# A nanobody against an alanine-rich helical surface

The surface covered by this nanobody was made of short, alanine-rich helices and the loops linking them. It belonged to a putative transcriptional regulator from Alphaproteobacteria.

Target sequence: MRLIVRLRAHREAAGLTQAALADAVGVSRKTVNTIENGVFVPSTELALRLAAALGARVEDLFALPPD

Starting nanobody: QVQLQESGGGLVQAGGSLTLSCAVSGLISRINTVGWFRQAPGKEREFVAAIKRSDGSTYYTDSVKGRFTISRDNAKNTVFLQMNSLKPEDTAVYYCAAVVLIILGGGPLFRIEKYWGQGTQVTVSS

Residues are numbered sequentially along each chain, without an antibody numbering scheme. The binder's CDR1, CDR2 and framework gathered around the target's Ala9 to Gly15, while its long CDR3 loop reached Leu16, Ala24 and Ala53 to Gly55.

Every structure and binding effect described here was computed, and none was measured. At each step, a script made replacements in the best design so far, the incumbent.

## Step 1: Phenylalanine 110 to tryptophan

The binder's Phe110, in CDR3, rested against the target's Leu16, Ala24 and Ala53. Our model estimated that tryptophan did not appreciably change binding. The larger ring kept Leu16 and Ala24, reached Ala20 and hydrogen-bonded to the Ala53 backbone. This greasy patch apparently suited either aromatic, and phenylalanine stayed.

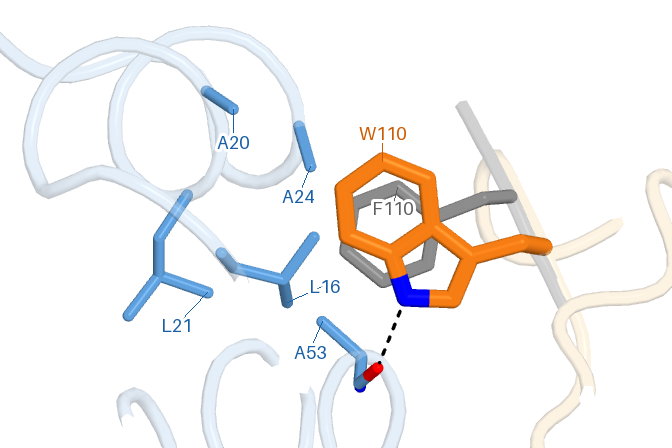
Phenylalanine 110 (gray) to tryptophan (orange), with the target's Leu16, Ala20, Leu21, Ala24 and Ala53 in blue. Here and below, any dashes link polar atoms that lie close in one sampled model; some don't hold up in repeat predictions, and the text doesn't count them.

## Step 2: Threonine 33 to serine, leucine 101 to lysine, glycine 107 to arginine

In CDR1, Thr33 hydrogen-bonded to the backbone of the target's Ala13. In CDR3, Leu101 leaned on the target's Leu16, and Gly107 had no lasting contact. The triple replacement boosted predicted affinity, and all of it was carried forward.

Ser33 bonded to the target backbone at both Ala13 and Ala14, Lys101 only grazed Leu16, and Arg107 lay against Val25 and Gly26. Serine may have fitted closer without threonine's methyl group, but no replacement could be credited individually.

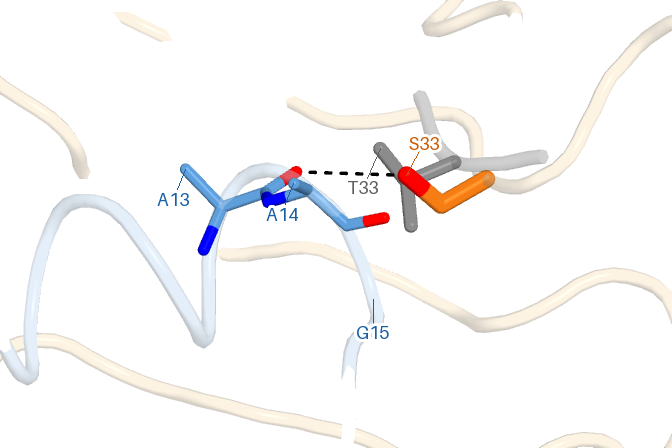
Threonine 33 to serine, beside the target's Ala13, Ala14 and Gly15.

## Step 3: Valine 99 to phenylalanine

The binder's Val99, at the base of CDR3, touched the target's Ala14. With phenylalanine there, the design far outperformed the incumbent in predicted binding and took its place. The ring covered both Ala13 and Ala14, and the binder's Phe110 gained contact with Ala20. Alanines protrude very little, so the larger side chain probably filled space that valine had left empty.

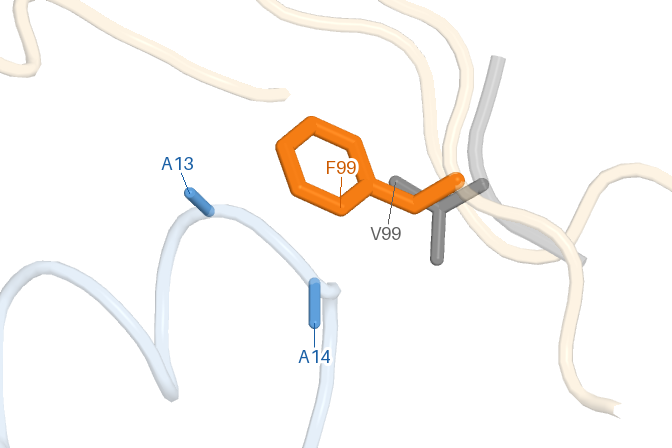
Valine 99 to phenylalanine, with the target's Ala13 and Ala14.

## Step 4: Arginine 107 to serine

The binder's Arg107 lay along the target's Val25 and Gly26 and hydrogen-bonded to the Asp23 backbone. Were the binder to take on serine, the expected result would be essentially no change in binding. Serine traded those contacts for a hydrogen bond to the target's Arg49, suggesting that the long side chain was dispensable. The incumbent stayed.

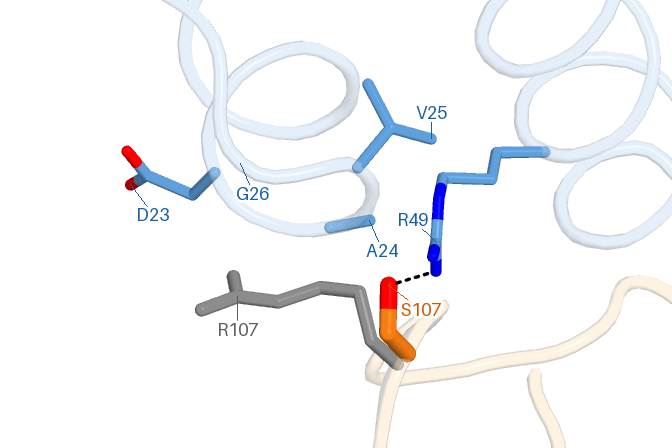
Arginine 107 to serine, near the target's Asp23 to Gly26 and Arg49.

## Step 5: Phenylalanine 99 to leucine

The binder's Phe99 spanned the target's Ala13 and Ala14. With leucine in place, the target was predicted to be engaged about as well as by the incumbent. Leucine reached both alanines, so in this design a sufficiently long hydrophobic side chain seemed to serve without a ring. Phenylalanine was retained.

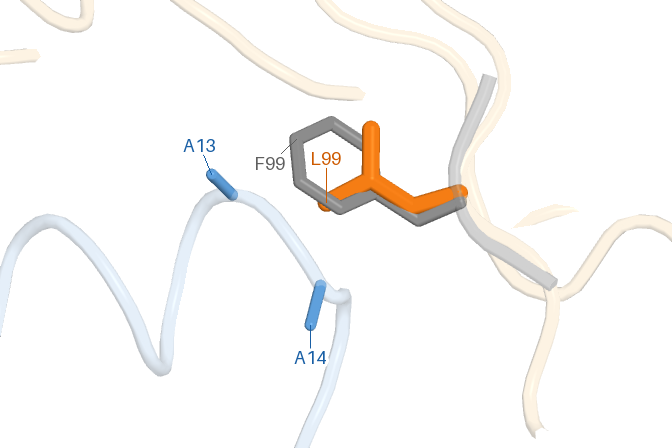
Phenylalanine 99 to leucine, with the target's Ala13 and Ala14.

## Step 6: Serine 33 to leucine

The binder's Ser33 hydrogen-bonded to the target backbone at Ala13 and Ala14. By the model's reckoning, the leucine variant was a far weaker binder than the incumbent. Leucine, which has no hydroxyl, only brushed Ala13 to Gly15, and the binder's Phe47, Ala50 and Tyr59 lost contacts with the adjoining helix. Its bulk may have pushed the surfaces apart.

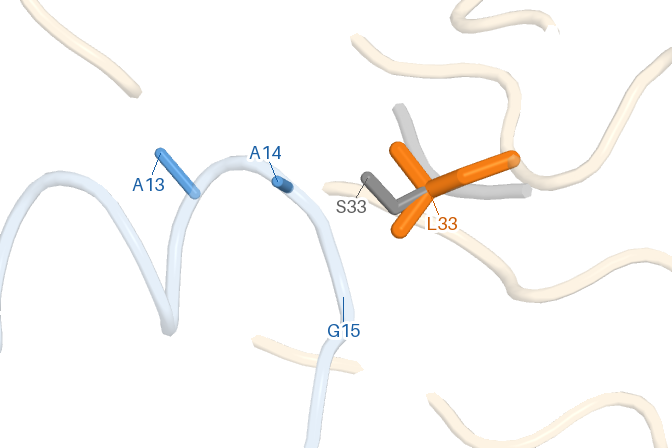
Serine 33 to leucine, beside the target's Ala13, Ala14 and Gly15.

## Step 7: Asparagine 32 to phenylalanine

Next door in CDR1, Asn32 hydrogen-bonded to the backbone of the target's Ala14. Our model estimated that phenylalanine greatly diminished binding. The ring hardly met Ala14, and the binder's Ser33 lost its own bond to that residue. Helix ends expose backbone carbonyls, and this one probably needed a hydrogen-bond donor that phenylalanine could not supply.

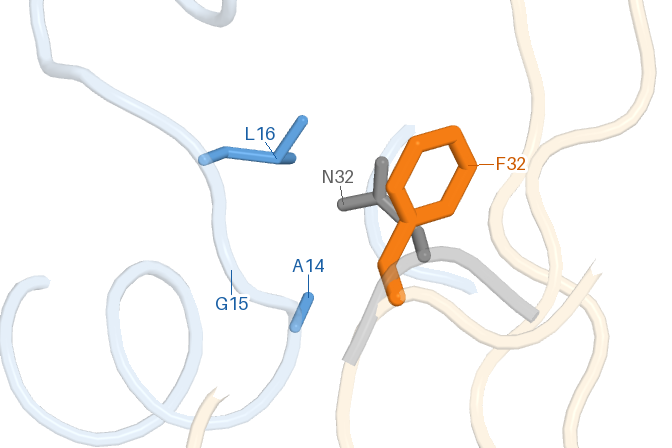
Asparagine 32 to phenylalanine, near the target's Ala14, Gly15 and Leu16.

## Step 8: Phenylalanine 99 to glycine

This replacement removed the binder's ring from the target's Ala13 and Ala14. It severely compromised predicted affinity. Glycine made no persistent contact, and the binder's Arg107 also came away from the target. The likely causes were a gap over the alanines and a floppier CDR3.

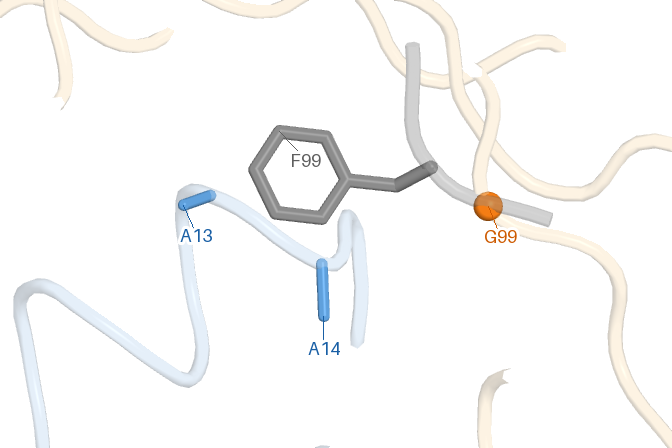
Phenylalanine 99 to glycine, with the target's Ala13 and Ala14.

## Step 9: Serine 33 to alanine, arginine 111 to glutamine, isoleucine 112 to leucine

Ser33 bonded to the target backbone at Ala13 and Ala14. In CDR3, Arg111 skimmed the target's Ala52 and Ala53, while Ile112 nestled against Ala14, Leu16 and Leu54 and paired backbone to backbone with Ala53. This combination fell far short of the incumbent in predicted binding.

Leu112 kept isoleucine's contacts and added a backbone bond to the target's Gly55, and Gln111 touched Ala52. The binder's Ala33 met the target's Ala14 but made no hydrogen bonds. The missing hydroxyl was a plausible cause, though it was not tested alone.

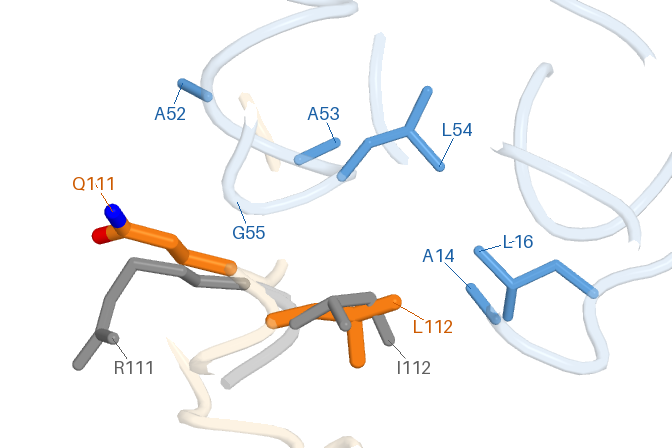
Isoleucine 112 to leucine and arginine 111 to glutamine, with the target's Ala14, Leu16 and Ala52 to Gly55.

## Step 10: Serine 33 to arginine

The binder's Ser33 held the target backbone at Ala13 and Ala14 with a short side chain. Swapping in arginine would, by prediction, bring a large loss of binding. Arginine lay against Ala14 and Gly15 without hydrogen-bonding to them, and the binder's Asn32 lost its bond to Ala14. Although rich in donors, arginine was probably too long to aim them here.

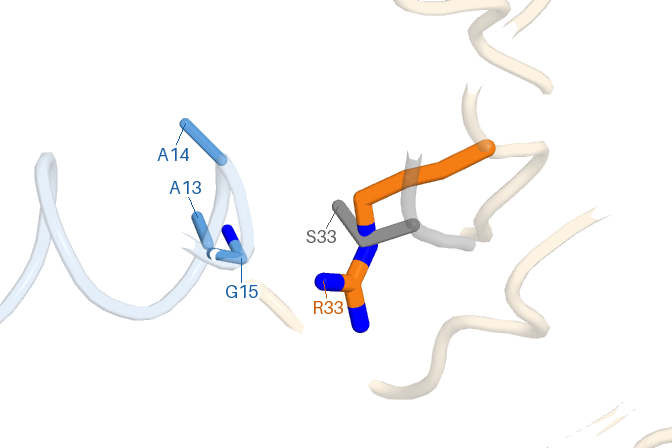
Serine 33 to arginine, beside the target's Ala13, Ala14 and Gly15.

## Step 11: Serine 33 to asparagine

Here an amide replaced the binder hydroxyl that bonded to the target's Ala13 and Ala14. With asparagine in place, modelled engagement was worse than the incumbent's. It kept the Ala13 bond but merely rested against Ala14 and Gly15. Partly reproducing serine's role may explain why it cost less than leucine or arginine.

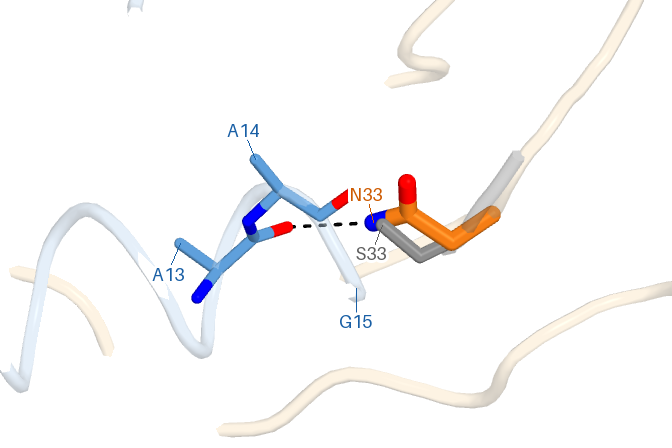
Serine 33 to asparagine, with the target's Ala13, Ala14 and Gly15.

## Step 12: Arginine 107 to tryptophan

The binder's Arg107 contacted the target's Asp23, Val25 and Gly26. By the model's reckoning, the tryptophan variant was about as good a binder as the incumbent. The ring spread over Ala24, Val25, Gly26 and Arg49 but gave up the Asp23 hydrogen bond. Extra coverage here seemed to offer no net benefit, and arginine stayed.

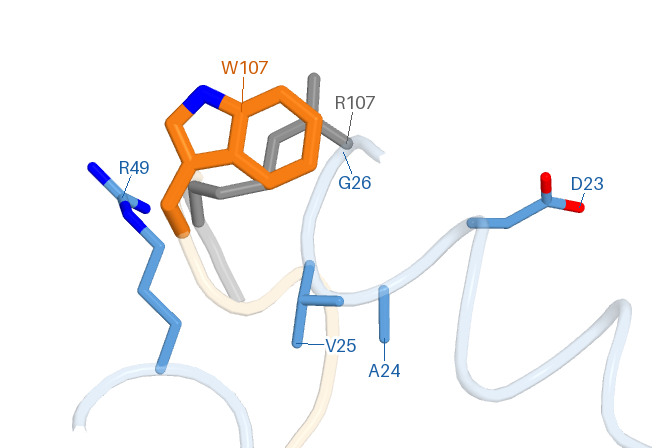
Arginine 107 to tryptophan, near the target's Asp23 to Gly26 and Arg49.

## Step 13: Serine 33 to aspartate

This replacement put a negative charge where the binder's Ser33 bonded to the target's Ala13 and Ala14. Our model estimated that it sharply diminished binding. No reliable bound arrangement emerged, so there were no contacts to interpret. A carboxylate normally cannot donate hydrogen bonds, and it may have been repelled by the backbone carbonyls.

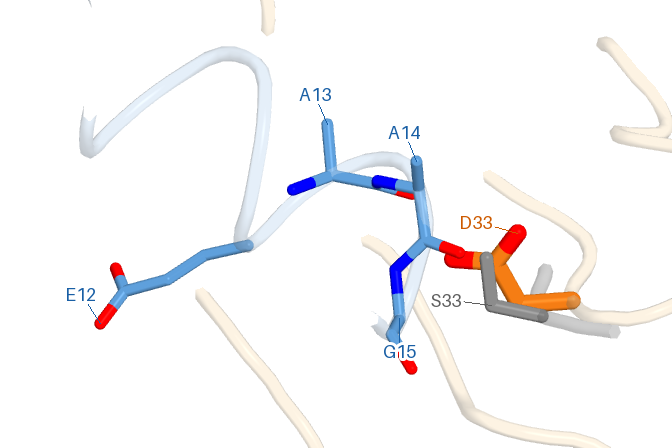
Serine 33 to aspartate, with the target's Glu12 to Gly15.

## Step 14: Arginine 107 to glutamate

Glutamate reversed the binder's charge beside the target's Asp23, Val25 and Gly26, which Arg107 touched. The replacement spared predicted affinity. Glutamate left those residues and formed a salt bridge with the target's Arg49, without displacing the incumbent. Such indifference to size and charge suggested a peripheral position that contributed little.

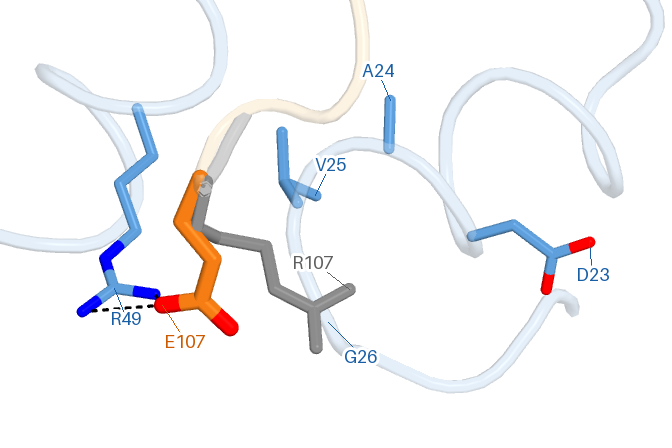
Arginine 107 to glutamate, near the target's Asp23 to Gly26 and Arg49.

## Step 15: Lysine 114 to leucine

Near the end of CDR3, Lys114 hydrogen-bonded to the backbone of the target's Gly55. The leucine version underperformed the incumbent in predicted binding. Leucine found no stable partner, and the binder's Phe37 and Phe47 lost contacts with the target's Ala13 and Ala9, respectively. The lysine bond had probably helped anchor this edge.

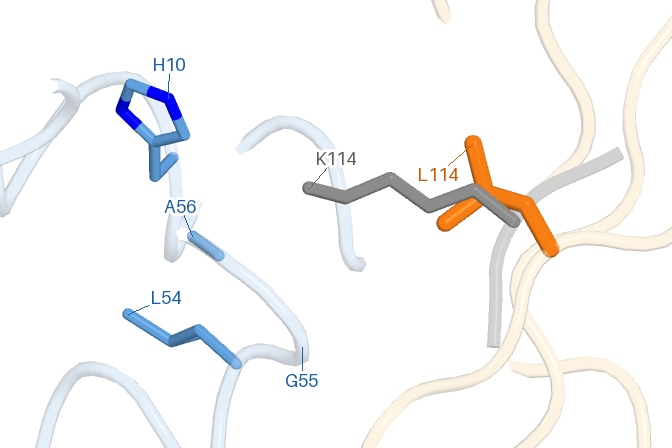
Lysine 114 to leucine, near the target's His10, Leu54, Gly55 and Ala56.

## Step 16: Isoleucine 112 to tryptophan

The binder's Ile112 sat among the target's Ala14, Leu16 and Leu54, its backbone bonded to Ala53. Were it to become tryptophan, the expected result would be a large loss of binding. The model could not place this variant on the target with confidence. The hollow was probably too small for the ring, though no contacts were available to confirm that.

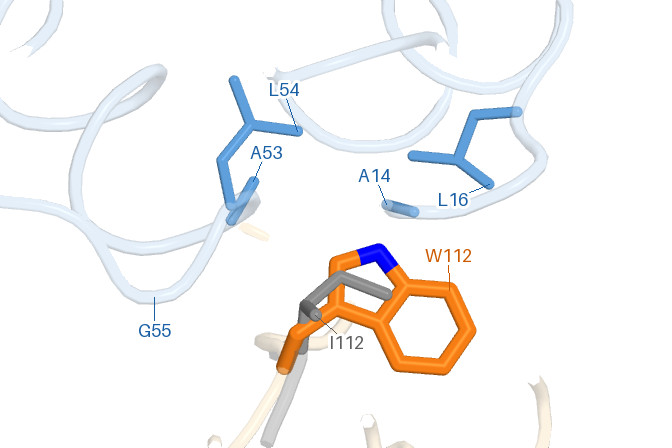
Isoleucine 112 to tryptophan, with the target's Ala14, Leu16 and Ala53 to Gly55.

## Step 17: Tyrosine 59 to histidine, phenylalanine 99 to isoleucine, arginine 111 to valine

Tyr59, in CDR2, leaned on the target's Glu12. In CDR3, Phe99 covered the target's Ala13 and Ala14, and Arg111 lightly touched Ala52 and Ala53. With these replacements in place, predicted engagement was far worse than the incumbent's, and no trustworthy complex emerged. Isoleucine branches close to the backbone, like the original valine, and may have covered the alanines poorly, but the effects could not be separated.

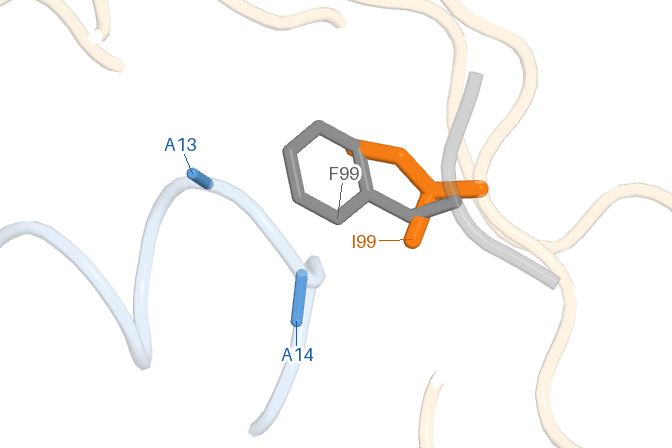
Phenylalanine 99 to isoleucine, with the target's Ala13 and Ala14.

## Step 18: Lysine 114 to histidine

The binder's Lys114 bonded to the backbone of the target's Gly55. By the model's reckoning, the histidine variant was a stronger binder, and it became the incumbent. His114 bonded to the backbone of both Leu54 and Gly55. Elsewhere, the binder's Ser33 gained a bond to the target's Gly15, and its Glu44 formed a salt bridge with Arg6. A shorter, stiffer donor may have seated the whole binder more snugly.

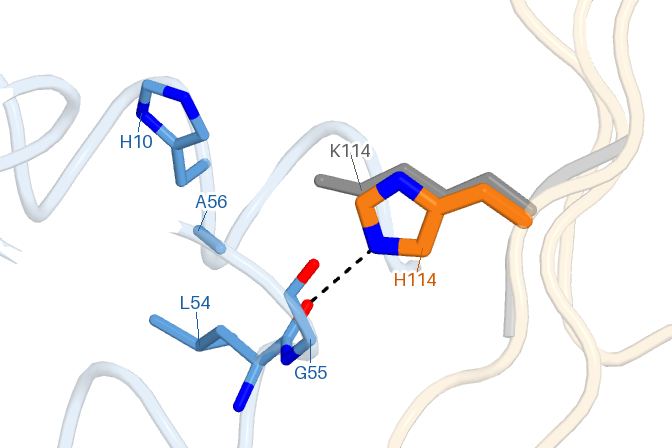
Lysine 114 to histidine, near the target's His10, Leu54, Gly55 and Ala56.

## Step 19: Phenylalanine 99 to leucine

The binder's Phe99 still covered the target's Ala13 and Ala14, now with His114 present. Our model estimated that leucine diminished binding in this setting. It reached both alanines, but the binder's Ser33 lost its bonds to Ala14 and Gly15, and Asn32 lost its bond to Gly15. Leucine had been tolerated in step 5, so the ring may have mattered more once this richer network had formed.

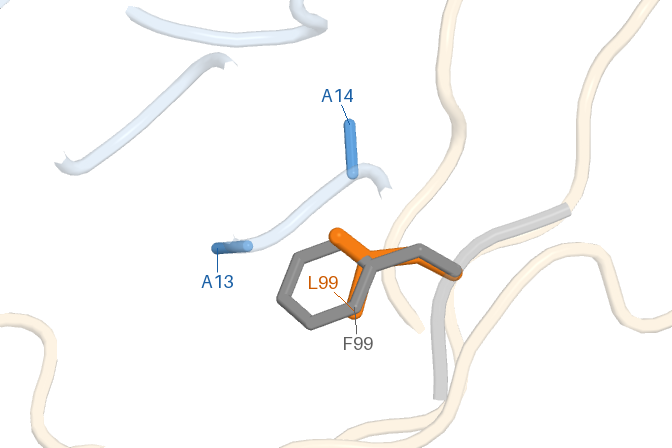
Phenylalanine 99 to leucine, beside the target's Ala13 and Ala14.

## The final design

The design from step 18 was the best overall, with a confidently modelled interface and far better predicted binding than the start. It carried Ser33, Phe99, Lys101, Arg107 and His114.

Final nanobody: QVQLQESGGGLVQAGGSLTLSCAVSGLISRINSVGWFRQAPGKEREFVAAIKRSDGSTYYTDSVKGRFTISRDNAKNTVFLQMNSLKPEDTAVYYCAAFVKIILGGRPLFRIEHYWGQGTQVTVSS

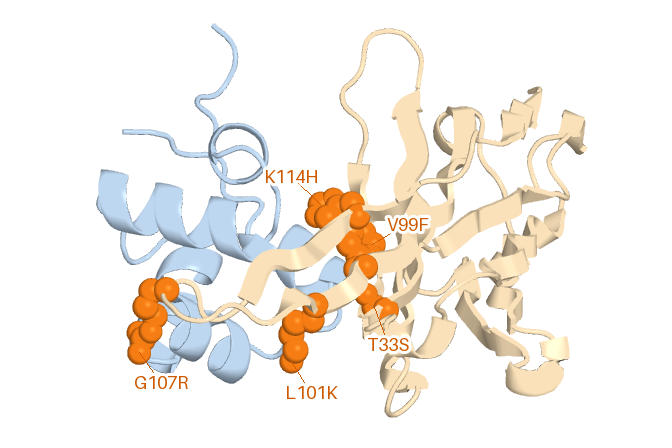
The final complex, with the target in pale blue, the binder in pale orange and side chains differing from the start as orange spheres.

## What this target wanted

The predictions favored compact hydrogen-bond donors facing the target's exposed backbone. The binder's Asn32 and Ser33 served the stretch from Ala13 to Gly15, and His114 served Leu54 and Gly55. Hydrophobic replacements at these binder positions weakened predicted binding, and position 33 also disfavored larger polar or charged side chains.

Over the nonpolar surface, the predictions favored hydrophobic side chains sized to the space. Binder position 99 did best with phenylalanine across the target's Ala13 and Ala14, while leucine depended on context and valine and glycine seemed too small. Position 110 accepted either aromatic tried against the target's Leu16 and Ala24, whereas position 112, beside Leu54, favored isoleucine over tryptophan. The binder's Phe37, Phe47 and Tyr59 also lined the interface but were never varied alone.

Binder position 107 accepted small, aromatic and oppositely charged residues without predicted gain. The model favored preserving the backbone hydrogen bonds and the cover over the alanines, and avoiding bulk at binder positions 33 and 112.